The target is a BrnT family toxin from Jiella: MTFDWDEGKRRWLIDDRKIDFEDMKALFDGRPRLSYSYPRDGEDRTVSLGEINGRLFAVVWMWRGTTLWMITARRAWKREERHYLDMVERH

The starting antibody Fv (chains numbered sequentially and prefixed H: and L:, while target residues have no prefix) is: VH: EVQLVESGPALVKPTQTLTLTCSFSGFSLSTSTLDVSWIRQPPGKALEWLALIAVLGGNIYITYSSSLKTRLTISKDTSKSQVVLTMTNMDPVDTATYYCARLNFYPDLGAPAFDLWGRGTLVTVSS VL: QPVLTQPPSASGTPGQRVTISCSGSSSDFGRLIVSWYQQVPGTAPKLLIYGNNNRHSGVPDRFSGSKSATSASLAISGLQSEDEADYYCAASDGSDPDTTVFGGGTKLTVL

Computed backbone of the complex, before any changes:
């Protein structure tokens, strides 16, 4: 699987949120993950939720050809955390 | 074009329960994805957020104002395209215009906002 | 629960730039995500700015939002008579955006 992003956005996320897209690749390594889609600017974007080092993160991404293009990353919202616990940790 | 319309009584007596309905029209997508809040505004005063009923992954998630949570109940009736708010034990200080508003998701910005408002309905609680 | 403070009034003459501030009582204002609403008297509020600095569709370019670690501002350049209205900031915690707090509002007078 190939990952890519805007490097300027990556630097902003590191500075402002202390989140690095490189570290977010771990959400796609086969660990438990919950995803949902939403429409944006005439196309669908995906939010993927997963734990990294005991904290729940959300990565917003889309397909660019065969590349997973990371748009942004953040800590999960409280609503997303409740949903993740309801759906994933029951297994 | 999506429209929201509030309905309910214009006048309520103290101690009574207020029931307000937010009706949707012009929305062709499933109302199961629509997030709705109630917000009130006493005459000449600031906006006050009351409650949210939201949807994620087919599940309903409800949040209330911490100061009013014991008096509020919000529910959604998708068969009628409606959201209903009840508020118990009404008092003259609860006199306000009550709005329903759509909370728009911006997951890529982390920043929901109320991008569509009803016209509001004035509820007067008699003295 | 943050308390959002706005000046109760602001004024300017046509063509001027006016700013309206929004500050929080919490030291963690930097975590908040701010939106701005315009309310013409007798009407419902309408969204101007979301996500601190994004203009909502159809909002003129002369409206802009900004945010620092301690405050947020709405700027109106090229002030016009139709900009006379009440302006509200609203904030959500970036980790819990399902709750919202409104500021007290600012009455903007033109002329």
């Amino acid at each position: 699987m190939t990952f890519d992003w805007d490097e300027g956005k990556r630097r902003w996320l590191i500075d402002d949120r202390k989140i690095d897209f490189e570290d977010m690749k771990a959400l796609f390594d086969g660990r438990p993950r919950l995803s949902y889609s939403y429409p944006r600017d005439g196309e669908d974007r995906t939010v993927s939720l997963g734990e990294i080092n005991g904290r729940l993160f959300a990565v917003v991404w889309m397909w660019r050809g065969t590349t997973l293009w990371m748009i942004t990353a953040r800590r999960a919202w409280k609503r997303e955390e409740r949903h993740y616990l309801d759906m994933v940790e029951r297994h | 074009e999506v429209q929201l319309v509030e309905s309910g009584p214009a006048l309520v007596k103290p101690t009574q329960t207020l029931t307000l309905t937010c009706s949707f029209s012009g929305f062709s997508l499933s109302t199961s994805t629509l997030d709705v809040s109630w917000i009130r505004q006493p005459p000449g005063k600031a906006l006050e957020w009351l409650a949210l009923i939201a949807v994620l992954g087919g599940n309903i998630y409800i949040t209330y104002s911490s100061s009013l949570k014991t008096r509020l109940t919000i529910s959604k009736d998708t068969s009628k395209s409606q959201v209903v708010l009840t508020m118990t034990n009404m008092d003259p200080v609860d006199t306000a215009t009550y709005y329903c508003a759509r909370l728009n998701f911006y997951p890529d910005l982390g920043a929901p906002a109320f991008d569509l408002w009803g016209r509001g309905t004035l509820v007067t609680v008699s003295s | 629960q943050p308390v959002l403070t706005q000046p109760p009034s602001a004024s300017g003459t046509p063509g001027q730039r006016v700013t309206i501030s929004c500050s929080g009582s919490s030291s963690d204002f930097g975590r908040l995500i701010v939106s701005w609403y315009q309310q013409v008297p007798g009407t419902a509020p309408k969204l101007l700015i979301y996500g601190n600095n994004n203009r909502h569709s159809g909002v003129p370019d002369r409206f802009s939002g900004s945010k620092s670690a301690t405050s947020a501002s709405l700027a109106i350049s090229g002030l016009q008579s139709e900009d006379e209205a009440d302006y509200y900031c609203a904030a959500s915690d970036g980790s819990d955006p399902d709750t919202t707090v409104f500021g007290g509002g600012t009455k903007l007078t033109v002329l």

All structures and binding effects described here are inferred by computation, not observed in experiments.

Q: What does H:T33K, in CDR-H1, do to the starting design?

A: The replacement is predicted to be harmless, with no real gain either. Neither threonine nor lysine keeps up a contact with the target here. The starting design remains the reference, the best design so far, on which each variant is built and against which it is judged.

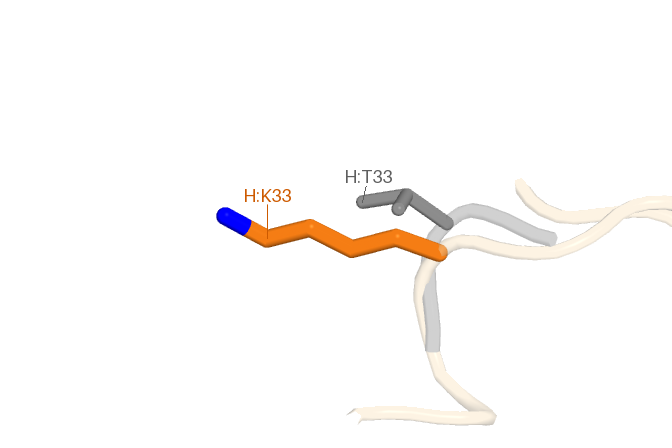
H:T33K has no target residue near enough to draw; close-ups show the old side chain in gray, the new in orange and target residues in blue. The close-ups each come from a single predicted structure, whose polar contacts are dashed; the text follows the consensus of the predictions, so the two can differ.

Q: How does H:D35W/H:Y61F/L:D96S fare?

A: This variant is predicted to bind worse. H:D35 forms a salt bridge with R79, whereas the tryptophan lies against W77. H:Y61 touches R79, R82 and H83 and hydrogen-bonds to H83; phenylalanine, lacking the hydroxyl, sits against W77 and R79. L:S96 hardly reaches K78, on which the aspartate rests.

R79 gains hydrogen bonds to H:I62 and H:T63 but loses its packing with H:F105 and L:D98. Removing two acids beside a basic patch may contribute, though the three effects cannot be separated.

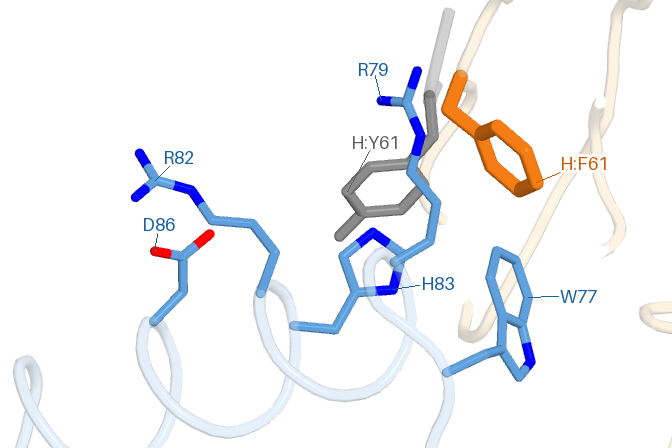
H:Y61F is shown with target residues W77, R79, R82, H83 and D86.

Q: What happens with H:F105L, in CDR-H3?

A: It is predicted to strengthen binding, and the variant becomes the reference. Leucine lies against W77 and R79, just as phenylalanine does, while H:N59 loses its hydrogen bond to H83. These contacts do not explain the gain, but the smaller, branched side chain may fit more comfortably beside two bulky target residues.

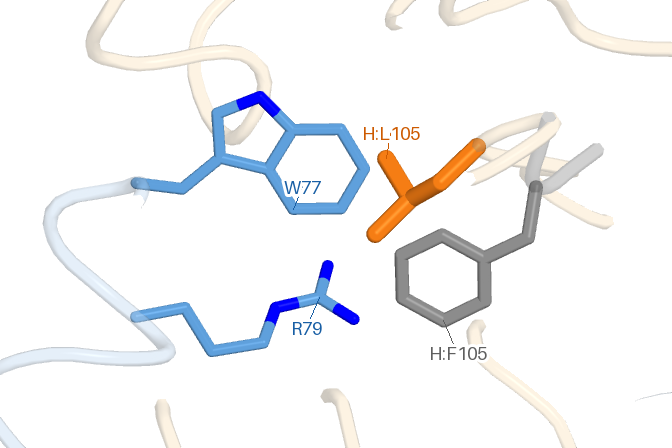
H:F105L is shown with target residues W77 and R79.

Q: What should we expect from H:P107Y/H:D108E/L:S95T?

A: The combination is predicted to stabilize the complex, and all three replacements carry forward. In CDR-H3, H:Y107 gives up proline's backbone hydrogen bond to R74, keeps the contacts with Y38 and W77, and adds Y36, placing its ring among three aromatic residues.

H:E108 retains the salt bridges to R40 and R45 and still hydrogen-bonds to Y38, though no longer through the backbone. One carbon longer than aspartate, it also reaches I71. L:T95 preserves a backbone-to-backbone hydrogen bond with K78, and H:L109 gains a backbone hydrogen bond to R17. Fuller packing by CDR-H3 is a plausible cause, but the credit belongs to the set.

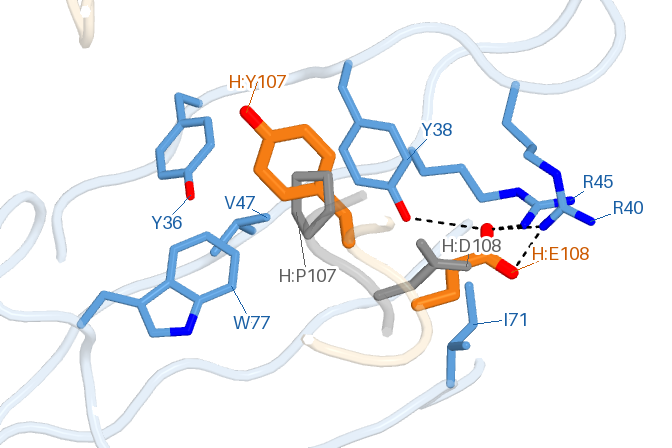
H:P107Y/H:D108E is shown with target residues Y36, Y38, R40, R45, V47, I71 and W77.

Q: And L:P97L, in CDR-L3?

A: This one is predicted to be harmful. Both side chains rest on W77, so the contact changes lie elsewhere: H:L105 loses R79, H:E108 loses its packing against R40, and H:L109 loses its hydrogen bond to R17, although H:Y61 picks up R79. Proline restricts the backbone, and its rigidity may help hold CDR-L3 and the neighbouring CDR-H3 in place.

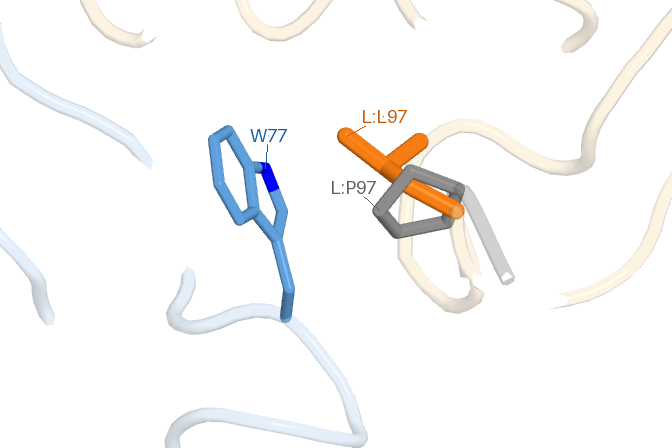
L:P97L is shown with target residue W77.

Q: What comes of exchanging three hydrophobic residues, H:L56F/H:L105F/H:L109I?

A: The variant is predicted to bind far worse. Each position keeps its partners: H:F56 in CDR-H2 touches Y36, R79, E80 and H83, H:F105 touches W77 and R79, and H:I109 keeps the backbone hydrogen bond to R17.

Around them, H:Y61 trades packing on H83 for R79, and H:E108 loses its hydrogen bond to Y38 and its packing against R40. Two larger rings may push the surrounding contacts out of register, though no single replacement can be blamed.

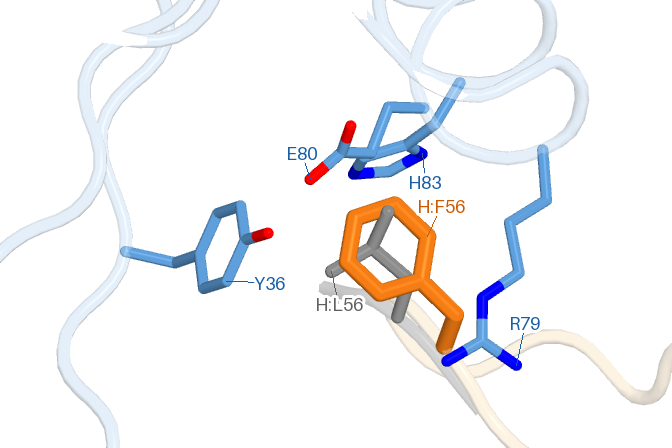
H:L56F is shown with target residues Y36, R79, E80 and H83.

Q: What is the effect of H:Y61R, in CDR-H2?

A: It is predicted to destabilize the complex severely. Tyrosine lies against R82 and H83 on a target helix and hydrogen-bonds to H83. Arginine loses those contacts and brings its positive charge close to R82, so repulsion probably compounds the loss of the ring.

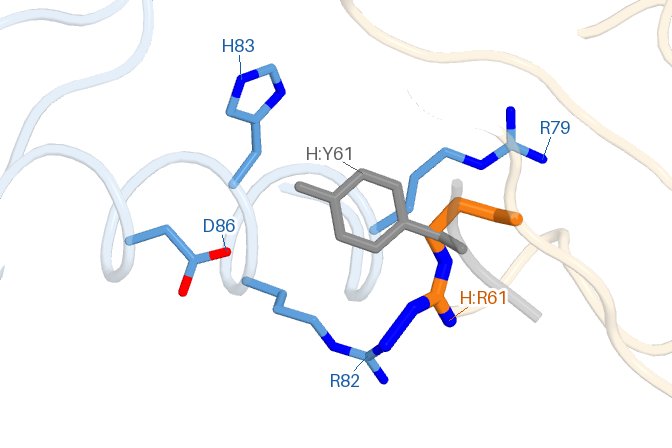
H:Y61R is shown with target residues R79, R82, H83 and D86.

Q: How about H:D35Y/H:L52D/H:Y61S?

A: These replacements are predicted to be very harmful. The variant cannot be placed reliably on the target, so its new contacts are unknown. In the reference, H:D35 pairs with R79, H:L52 only grazes it, and H:Y61 engages R82 and H83. Serine is probably too small to stand in for that tyrosine, but the other two replacements may matter as well.

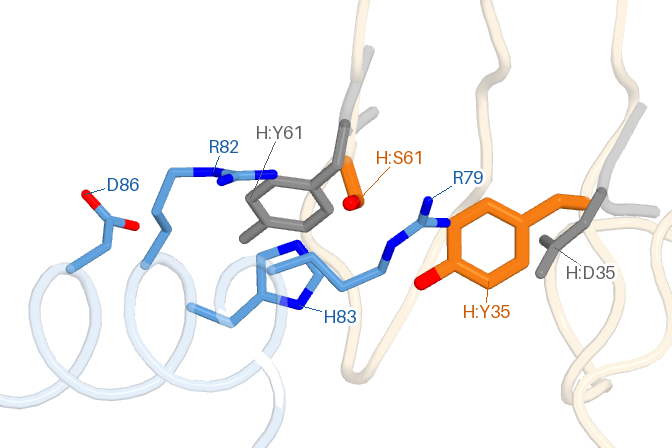
H:D35Y/H:Y61S is shown with target residues R79, R82, H83 and D86.

Q: What does H:L105F do on its own?

A: Restoring phenylalanine is predicted to weaken binding, so leucine stays. The ring again touches W77 and R79. H:Y61 gains contact with R79 and L:G94 gains a backbone hydrogen bond to W77, while H:D35 loses its salt bridge to R79. Single replacements in both directions now favor leucine, which suggests that fit matters here even when the partners are the same.

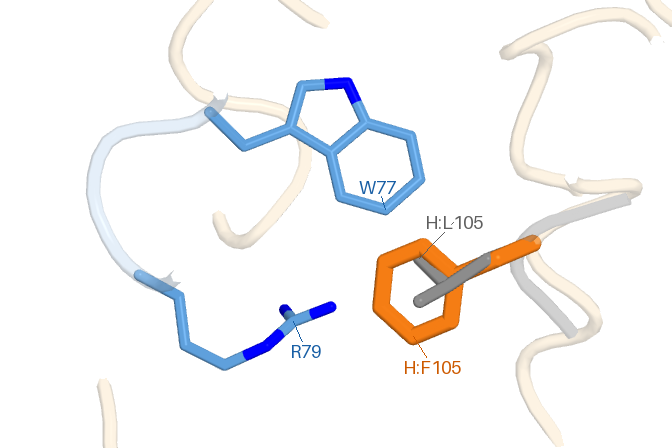
H:L105F is shown with target residues W77 and R79.

Q: Where does H:V55T/H:G110D/L:G94E leave the design?

A: The set is predicted to be helpful and gives the new reference. Glycine at H:110 in CDR-H3 merely brushes W77. Aspartate forms a salt bridge with R17, lies against R74 and W77, and hydrogen-bonds to W77.

H:T55 just reaches R79, where valine has no lasting contact, and L:94 stays at the fringe of W77. Two added acids plausibly suit this arginine-rich surface. H:D110 shows the most visible change, but that does not establish it as the cause.

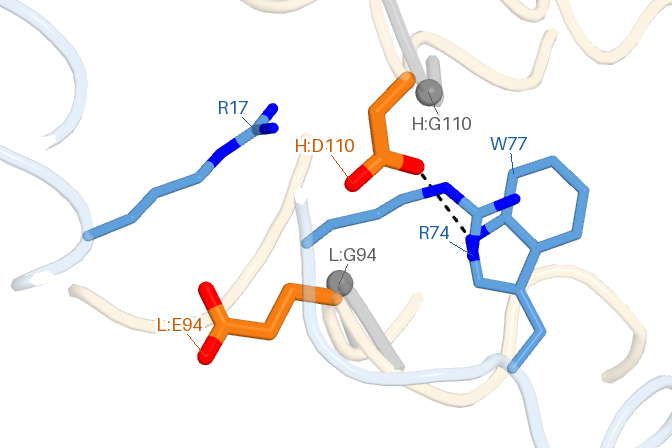
H:G110D/L:G94E is shown with target residues R17, R74 and W77.

Q: What follows from H:N59K/H:F114L/L:N54Y?

A: This variant is predicted to bind about as well as the reference, which stays in place. In CDR-H2, H:N59 hydrogen-bonds to H83, whereas lysine lies against M87. Neither H:114 nor L:54 holds a contact before or after. The asparagine's hydrogen bond therefore seems dispensable, or at least replaceable.

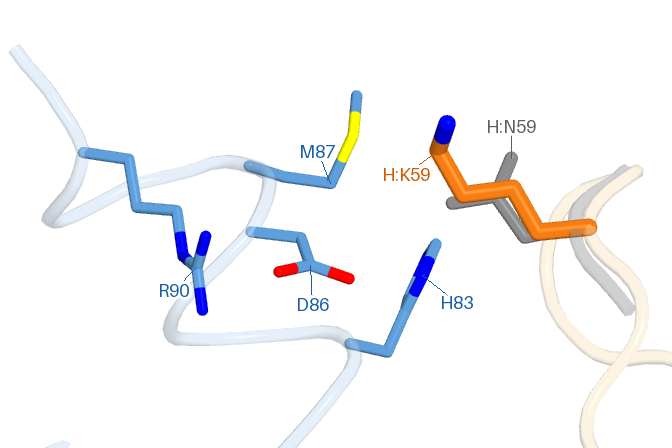
H:N59K is shown with target residues H83, D86, M87 and R90.

Q: And what of H:N104G/H:D110G/L:T95S?

A: Together they are predicted to be harmless, and the reference is unchanged. Glycine at H:110 loses the salt bridge to R17 and the hydrogen bond to W77, only skimming R74 and W77. L:S95 keeps the backbone bond with K78, and H:104 has no lasting contact either way. H:Y61 gains R79, while H:N59 loses its bond to H83.

The contacts do not explain why these losses cost so little. Either H:D110 matters less than it appears to, or the other replacements compensate.

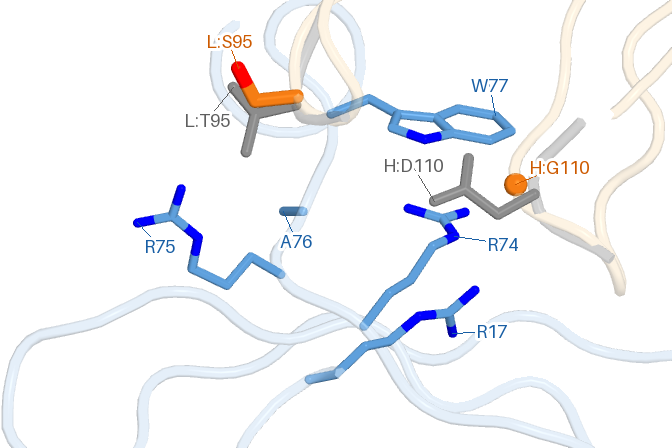
H:D110G/L:T95S is shown with target residues R17, R74, R75, A76 and W77.

Q: How does the complex respond to H:A54L/H:L109R/L:D96Y?

A: The replacements are predicted to weaken binding greatly, and no dependable arrangement of the complex emerges. In the reference, H:A54 lightly touches R79, H:L109 lightly touches R17, and L:D96 rests on K78. Crowding near R79, a positive charge near R17 and the loss of an acid beside K78 are all possible causes.

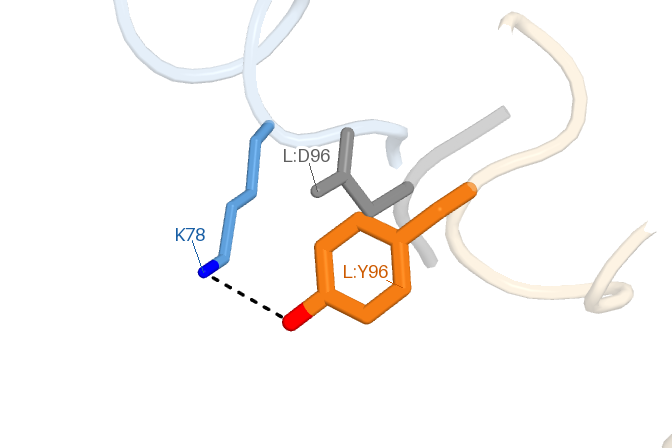
L:D96Y is shown with target residue K78.

Q: What does H:D35H, in CDR-H1, do by itself?

A: It is predicted to leave binding about the same, and the reference keeps its aspartate. Histidine gives up the salt bridge and makes only glancing contact with R79, but H:A54 and H:Y61 now pack against that arginine. This packing may compensate, and L:D98 offers R79 another acidic partner.

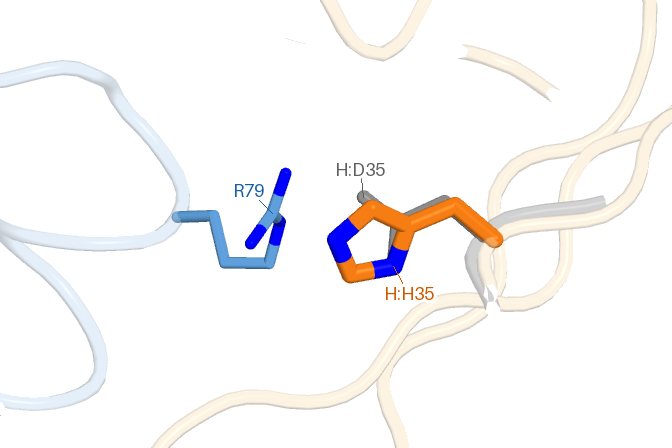
H:D35H is shown with target residue R79.

Q: What is the result of H:L52Q/H:L56F/L:P97S?

A: The combination is predicted to destabilize the complex strongly. H:52 remains marginal to R79, and H:F56 keeps leucine's partners Y36, R79, E80 and H83. L:S97 exchanges proline's packing on W77 for a hydrogen bond to R79. Meanwhile H83 loses its hydrogen bonds to H:N59 and H:Y61, along with the tyrosine's packing. A bulkier H:56 may displace CDR-H2 from the helix, and losing the proline may add to the cost.

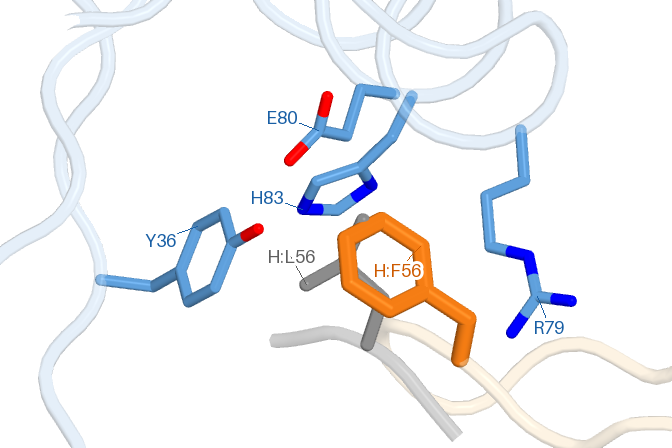
H:L56F is shown with target residues Y36, R79, E80 and H83.

The best design overall carries H:V55T/H:F105L/H:P107Y/H:D108E/H:G110D/L:G94E/L:S95T. It is predicted to bind far better than the starting design, and its interface is modelled with confidence.

Its sequence is: VH: EVQLVESGPALVKPTQTLTLTCSFSGFSLSTSTLDVSWIRQPPGKALEWLALIATLGGNIYITYSSSLKTRLTISKDTSKSQVVLTMTNMDPVDTATYYCARLNLYYELDAPAFDLWGRGTLVTVSS VL: QPVLTQPPSASGTPGQRVTISCSGSSSDFGRLIVSWYQQVPGTAPKLLIYGNNNRHSGVPDRFSGSKSATSASLAISGLQSEDEADYYCAASDETDPDTTVFGGGTKLTVL

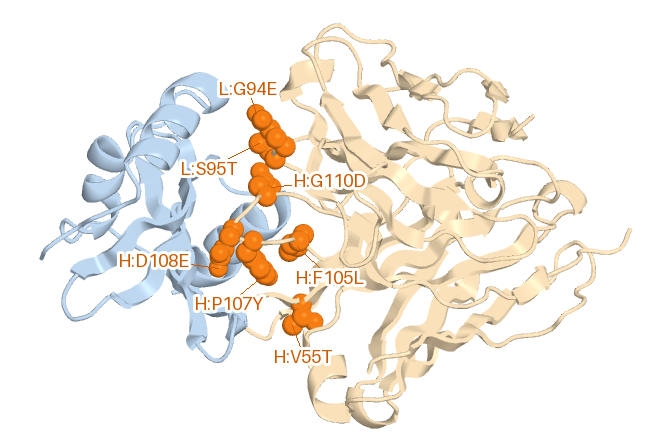
The whole final complex is shown with the target in pale blue, the binder in pale orange and the side chains that differ from the start as orange spheres.

Against this target, the predictions favor acids facing its arginines and well-fitted side chains on its aromatic residues. In CDR-H3, the clearest preference is for leucine over phenylalanine at H:105, against W77 and R79. Tyrosine at H:107, among Y36, Y38 and W77, and glutamate at H:108, paired with R40 and R45, are favored as part of a set. So is aspartate at H:110, near R17, although it does not appear essential.

On the helix bearing R79 and H83, the predictions favor leucine at H:56 and tyrosine at H:61. In CDR-L3 they favor proline at L:97 against W77, while the best design also keeps L:D96 beside K78 and L:D98 paired with R79. L:95 bonds through its backbone with either serine or threonine, and H:35 and H:59 allow some variation.

The predictions argue against a positive charge at H:61, phenylalanine at H:105 and the loss of L:P97. Phenylalanine at H:56, arginine at H:109 and removal of L:D96 also deserve caution, though the evidence against them comes only from combined replacements.